Mutating a nanobody against a UBP-type domain

The starting design was a 122-residue nanobody with this sequence: EVQLVESGGGVVQPGRSLRLSCAASGFPISSGGMHWVRQAPGKGLEWIGNIASRGTTHYNPSLKSLVTISRDDSTNTLYLQMNSLRAEDTAIYYCARLDGSGGRSPFDFDYWGKGTLVTVSS

It sat against a UBP-type domain-containing protein, possibly just one domain of it: MATCEHVRSLPAQDPAPNTPDGCEECLALGARWVHLRLCLGCGHVGCCDSSPNKHASAHFEKEGHPVARSFEPGEDWRWCFVDELIV

Predicted complex (target, then binder):
């Protein structure tokens, strides 16, 4: 996949996940998620767009951090919300 | 119903150019990211590039000098311009759409076209 400018701006090291056990907002609400995404700008753990609440996308809309990584076991792909591609 | 239909494939000589089209129906083509992907005989999928909803394009670095992606929102059509075609460009070319970050793999697109075959042969 191509590298976008938002990926090139990231720190060399992924941030520590704020809530390693699940979506931060879903845990507080007692809600369900499908897959988890780790925000590479700050360490927010949010639920994916297949989830009812879509907290990872909401985090992007609120905080402007463009890149999240899959936070699922065995997955290392990243998503750029601005450029709408896997990077 | 969401549909993607590619056209414009066929047999072309090396060194020539070809433009592929992808007609979209059931959604506005500008409402999300649109992608081109190809599969050469006996090979895996190769991502060519995308055009984001806002119009920004990104390309596979190995193909960047050979291809251009564009779209026409008024006809709801995605295009792939290919130049200086080589035998290794022989493949089935697919357009694909990704609505968000819900998948589990790099090629987990939500919608795919049927593909159009391009054969580069003298």
């Amino acid at each position: 996949m191509a590298t976008c400018e938002h990926v090139r701006s990231l720190p060399a090291q992924d941030p520590a996940p704020n809530t390693p056990d699940g979506c931060e907002e879903c845990l507080a609400l007692g809600a369900r998620w499908v897959h988890l995404r780790l925000c590479l700008g700050c360490g927010h753990v949010g639920c994916c767009d297949s989830s009812p609440n879509k907290h990872a996308s909401a985090h992007f809309e609120k905080e402007g951090h463009p890149v999240a990584r899959s936070f699922e076991p065995g997955e290392d792909w990243r998503w750029c919300f601005v450029d709408e591609l896997i990077v | 119903e969401v549909q993607l239909v590619e056209s414009g494939g066929g047999v072309v000589q090396p060194g020539r150019s070809l433009r592929l089209s992808c007609a979209a129906s059931g959604f506005p083509i500008s409402s999300g990211g649109m992608h081109w992907v190809r599969q050469a005989p006996g090979k895996g999928l190769e991502w060519i590039g995308n055009i984001a909803s806002r119009g920004t394009t990104h390309y596979n670095p190995s193909l960047k000098s050979l291809v251009t992606i564009s779209r026409d929102d008024s006809t709801n059509t995605l295009y792939l311009q290919m130049n200086s075609l080589r035998a290794e460009d022989t493949a089935i070319y697919y357009c694909a759409r990704l609505d968000g970050s819900g998948g589990r793999s790099p090629f987990d697109f939500d919608y795919w076209g049927k593909g159009t075959l391009v054969t580069v042969s003298s």

Numbering is sequential along each chain, without an antibody scheme. All structures and effects on binding were computed, and none was measured.

Binder H35 in CDR1, framework W47, and CDR2 residues N50, A52, S53, R54 and H58 gathered around the target's V82 to L85 stretch. CDR3 covered a second patch, with L98 and S101 against target W79, backbone hydrogen bonds to target R37, D49, S50 and W77, and a salt bridge from R104 to target E75.

1. The first trial changed CDR3: G to F at position 100, G to D at 103 and P to L at 106. Next to the starting design, the variant was predicted to bind worse. Binder G103 had hydrogen-bonded through its backbone to target R37, while the other two only grazed the target. The variant could not be placed reliably. Replacing glycines and a proline may have reshaped the loop, but no single mutation could be blamed.

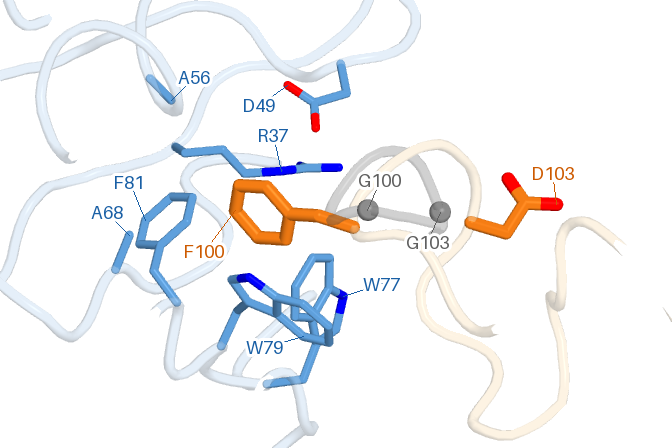
Positions 100 (G to F) and 103 (G to D) near target R37, D49 and W79, with old side chains gray, new ones orange and target residues blue. Dashes in these pictures mark polar contacts in a single prediction; the text follows the consensus of the predictions, so the two can differ.

2. The variant with L to D at position 98, in CDR3, behaved in the prediction as a compromised binder. Leucine had rested against target W79, and with aspartate no convincing complex emerged. In this version of the loop, a short, charged side chain was probably a poor substitute beside the indole ring.

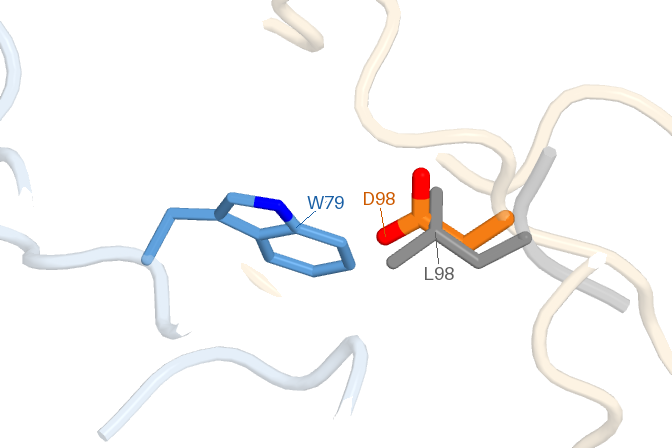
L to D at position 98, with target W79.

3. With T to S at position 56, in CDR2, the modelled binder performed on par with the current lead, still the starting design. Threonine had brushed target D83, and serine hydrogen-bonded to it, but binder H58 lost its packing against target C4. The mutation was not kept.

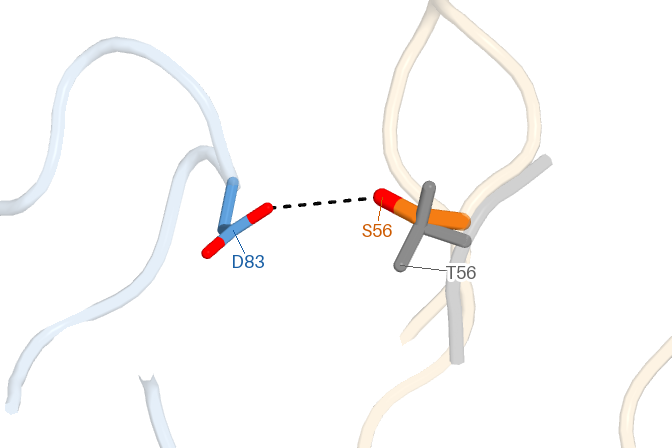
T to S at position 56, with target D83.

4. Combining N to K at position 50, S to R at 53 and L to W at 98 appeared detrimental to predicted binding. In CDR2, N50 had hydrogen-bonded to the backbone of target D83, and S53 to target E84, while L98 in CDR3 had covered target W79. No dependable binding mode remained. Positive charges look attractive near these acids, but three larger side chains may have spoiled a close fit.

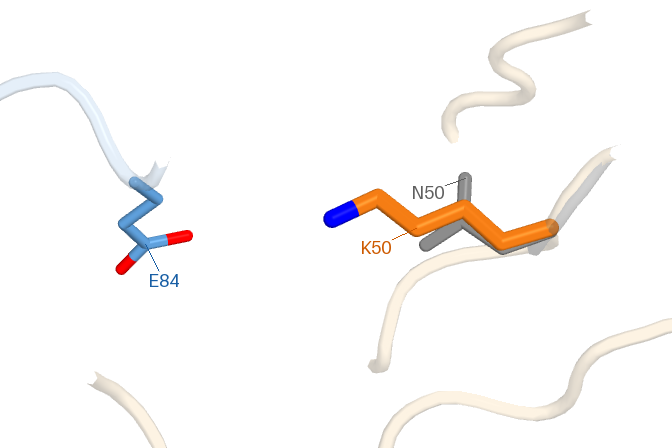
N to K at position 50, with target E84 and the old binder laid onto the new pose.

5. With T to S at position 56, S to F at 101 and S to H at 105, the computed interaction was essentially unaffected. In CDR3, F101 kept the backbone hydrogen bonds to target R37 and D49 and spread across R37, A68, R69, W77, W79 and F81. Binder H105, like serine, only skimmed target W77 and I86, and the contact changes of trial 3 recurred. The extra packing brought no evident gain, and the set was dropped.

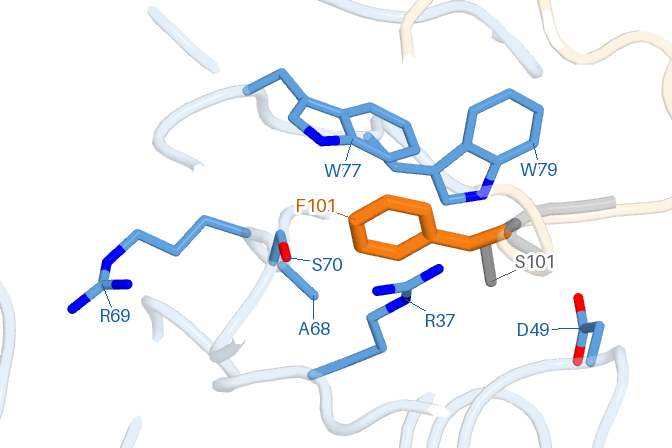
S to F at position 101, with target R37, D49, W77 and W79.

6. H to K at position 58, G to L at 102 and P to F at 106 together gave weaker predicted binding than the current lead. Binder H58 had lain against target C4, D83 and L85 and hydrogen-bonded to D83. The backbone of G102 had bonded to target S50, whereas P106 had been peripheral. The variant's placement was uncertain, so the damage could have arisen in either CDR2 or CDR3.

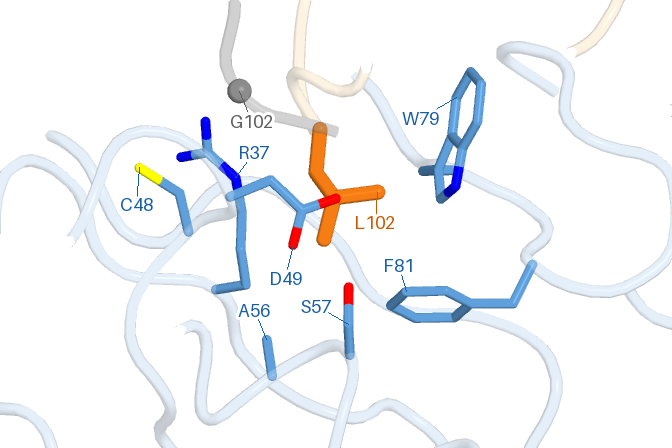
G to L at position 102, with target R37, D49, W79 and F81.

7. Next to the current lead, the variant with G to S at position 33, in CDR1, was expected to bind worse. Glycine had made only glancing contact with target E84, yet serine left the complex poorly defined. There may have been no room for a side chain, or the backbone may have needed glycine's freedom.

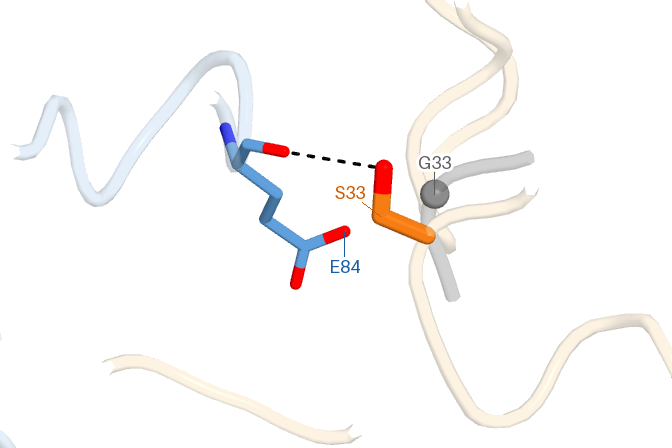
G to S at position 33, with target E84.

8. The variant with N to L at position 50, A to Y at 52 and S to K at 101 was modelled as a severely compromised binder. No credible arrangement was found. Leucine could not supply asparagine's side-chain hydrogen bond to the backbone of target D83, and tyrosine added bulk where alanine had fitted against that same residue. Lysine brought positive charge to a position beside target R37. Any of these could have contributed.

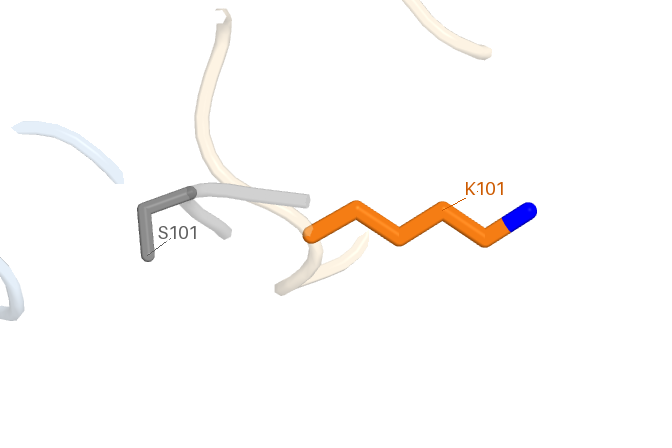
S to K at position 101, with the old binder laid onto the new pose.

9. With N to K at position 50 alone, the nanobody was predicted to perform far worse than the current lead. Asparagine had bonded to the target's D83 backbone and packed against its L85, and the lysine variant could not be docked with confidence. Every variant replacing N50 had fared badly, suggesting that this spot needed a short, polar group to meet the backbone, however acidic the neighborhood.

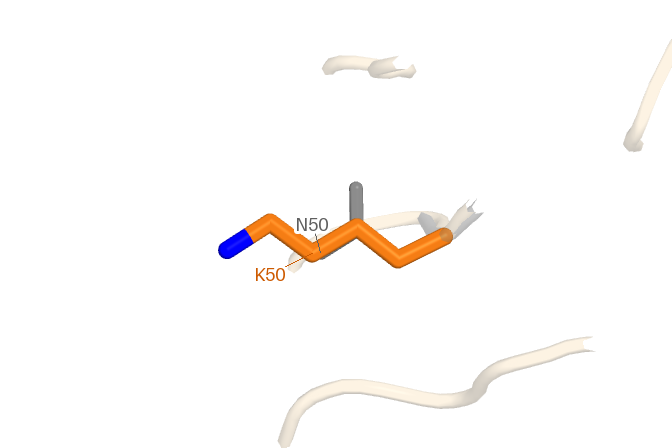
N to K at position 50, with the old binder superimposed on the new pose.

10. R to I at position 104, in CDR3, appeared inconsequential for predicted binding. Isoleucine still leaned on target H35 but lost the salt bridge to target E75 and the backbone hydrogen bond to W77. Binder H58 also lost its hydrogen bond to target D83. These polar contacts seemed dispensable, perhaps because water competed for them. The lead stayed as it was.

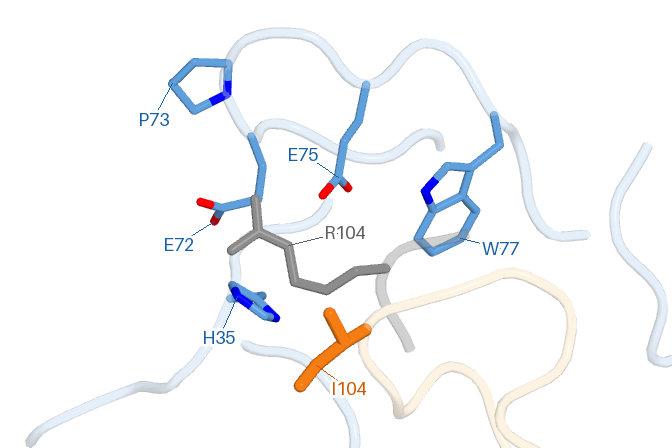
R to I at position 104, with target H35, E75 and W77.

11. After G to Y at position 103, R to W at 104 and S to G at 105, the modelled interaction was about the same. Binder Y103 retained the backbone bond to target R37 and added packing against I86. Binder W104 stayed on target H35 and exchanged the E75 and W77 contacts for packing and a hydrogen bond with S50, while G105 just reached target W77. This stretch evidently had room for large rings, but the mutations were not adopted.

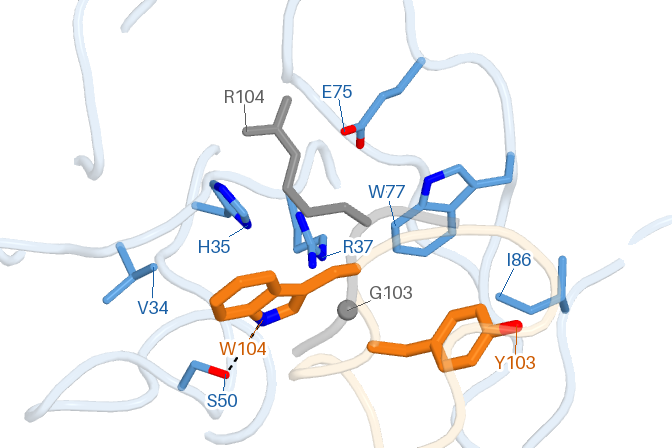
R to W at position 104 and G to Y at 103, with target H35, R37, S50 and I86.

12. D to K at position 99, in CDR3, gave far stronger predicted binding, and this variant became the current lead. Neither residue made a steady target contact. Elsewhere, binder P106 settled against target W77, while W47 lost its packing with target M1, H58 its hydrogen bond to target D83, and S101 its backbone bond to target D49. These shifts did not explain so large a gain. The charge reversal may have acted through loop shape or overall electrostatics.

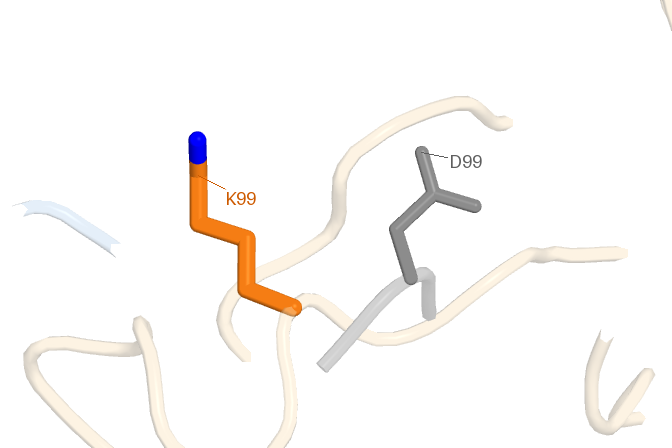
D to K at position 99, with the old binder laid onto the new pose.

13. Next to the new lead, a variant with S to D at position 101, S to G at 105 and D to N at 110 was predicted to bind about equally well. Binder D101 gained a salt bridge to target R37, wider packing and a hydrogen bond to the backbone of D49, but also approached that residue's negative charge. Binder G102 lost its bond to target S50, position 105 remained marginal, and 110 had no steady contact. Gains and costs may have cancelled, and the lead was unchanged.

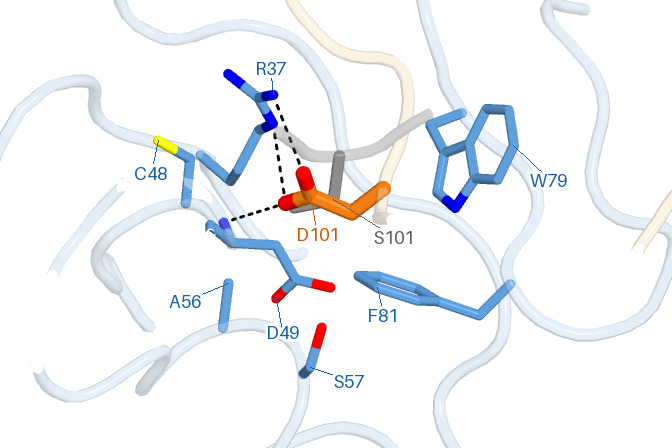
S to D at position 101, with target R37, D49, W79 and F81.

14. The variant with L to D at position 98, S to D at 101 and S to G at 105 behaved as an improved binder in the prediction, and all three mutations were carried forward. Binder D98 still packed against target W79, and D101 again paired with target R37, close to D49. Binder G100 gained a backbone bond to target W79, and R104 regained its links to target E75 and W77, although G102 lost its bond to target S50. Aspartate at 98 had been harmful in trial 2, so its effect apparently depended on the surrounding loop, possibly on the adjacent K99.

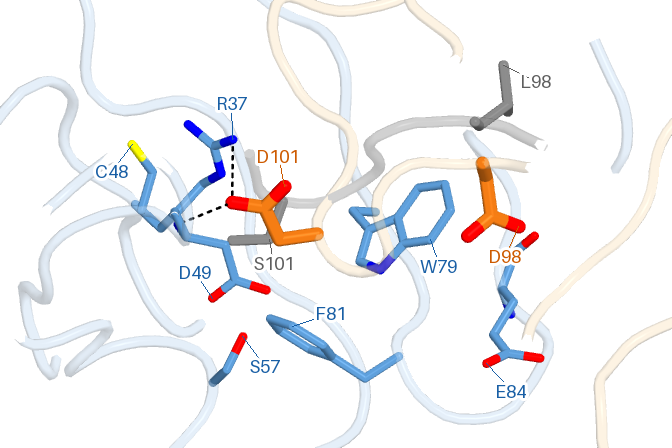
S to D at position 101 and L to D at 98, with target R37, D49 and W79.

15. With G to R at position 105, the modelled binder performed far worse than the current lead. Glycine had lightly touched target W77 and I86, and arginine left no trustworthy pose. Serine and histidine had been accommodated in earlier designs, so the likely trouble was arginine's length or charge, or a less forgiving loop in this lead.

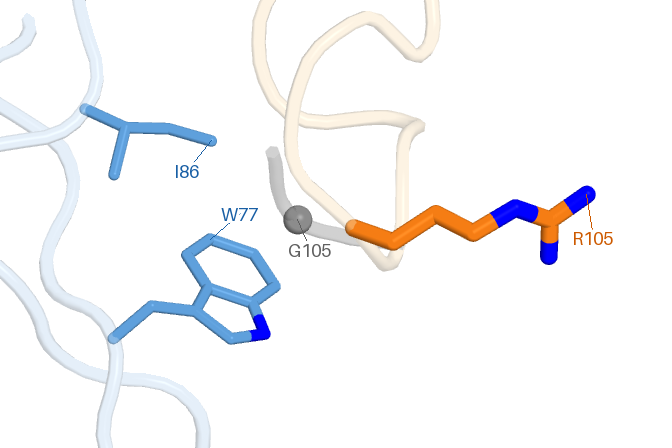
G to R at position 105, with target W77 and I86.

16. D to F at position 101 appeared highly detrimental to computed binding. It removed the carboxylate that had paired with target R37, and the nanobody no longer had a well-defined position. Phenylalanine had been tolerated in trial 5, so size alone was an unlikely cause. The remodelled loop may have come to rely on the aspartate as an anchor.

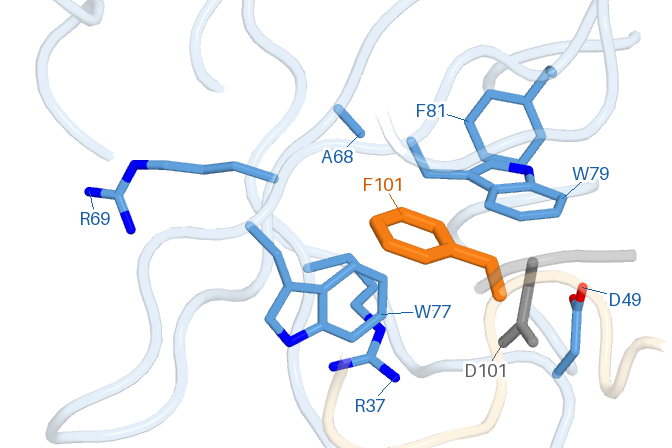
D to F at position 101, with target R37, D49, W77 and W79.

17. With D to N at position 110, in CDR3, the predicted interaction benefited, and the mutation was kept. Neither side chain held a steady contact with the target, so contacts offered no explanation. Removing a negative charge may have eased repulsion from the acidic site or within the loop. This design differed from that of trial 13 only by aspartate at 98, implying that D98 helped in this setting.

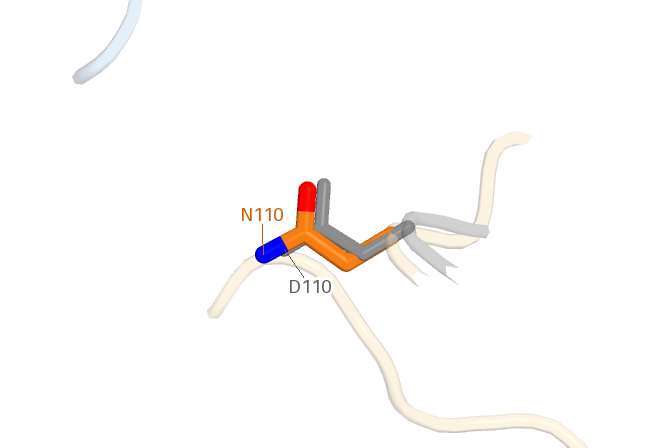
D to N at position 110 of the binder.

The best design came from trial 17 and was predicted to bind far better than the start, with a confidently modelled interface. It carried L to D at position 98, D to K at 99, S to D at 101, S to G at 105 and D to N at 110, all in CDR3.

Its sequence was: EVQLVESGGGVVQPGRSLRLSCAASGFPISSGGMHWVRQAPGKGLEWIGNIASRGTTHYNPSLKSLVTISRDDSTNTLYLQMNSLRAEDTAIYYCARDKGDGGRGPFDFNYWGKGTLVTVSS

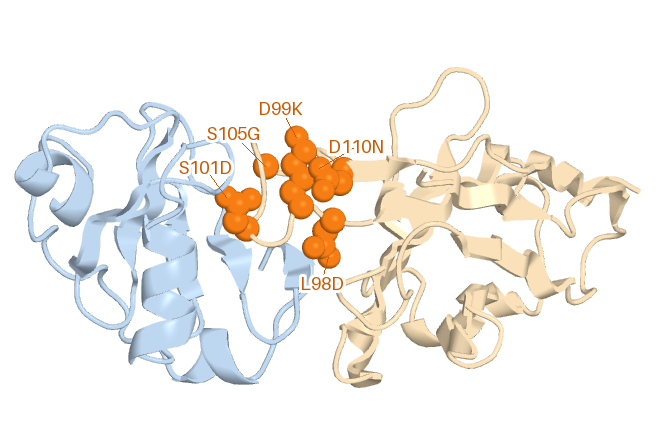
The final complex, with the target pale blue, the binder pale orange and the mutated side chains as orange spheres.

Along the target's V82 to L85 stretch, the predictions favored keeping the original binder surface. That meant glycine at 33, short hydrogen-bonding side chains at 50 and 53, and the packing of H35, W47, A52, R54 and H58. In CDR3 they favored aspartate at 101 facing target R37, combined with aspartate at 98 against target W79 and glycine at 105. Binder G100 and G103 supplied backbone hydrogen bonds, and P106 rested on target W77. Position 104 accepted varied large side chains against target H35, at least in the starting loop. Lysine at 99 and asparagine at 110 were preferred to aspartate, despite making no steady contact.

The predictions argued against serine at 33, lysine at 50, arginine at 105 and, in the remodelled loop, phenylalanine at 101. Added aromatic packing brought no clear benefit. They favored a close polar fit, with the CDR3 charges chosen as a set, since a residue that hurt in one version of the loop could help in another.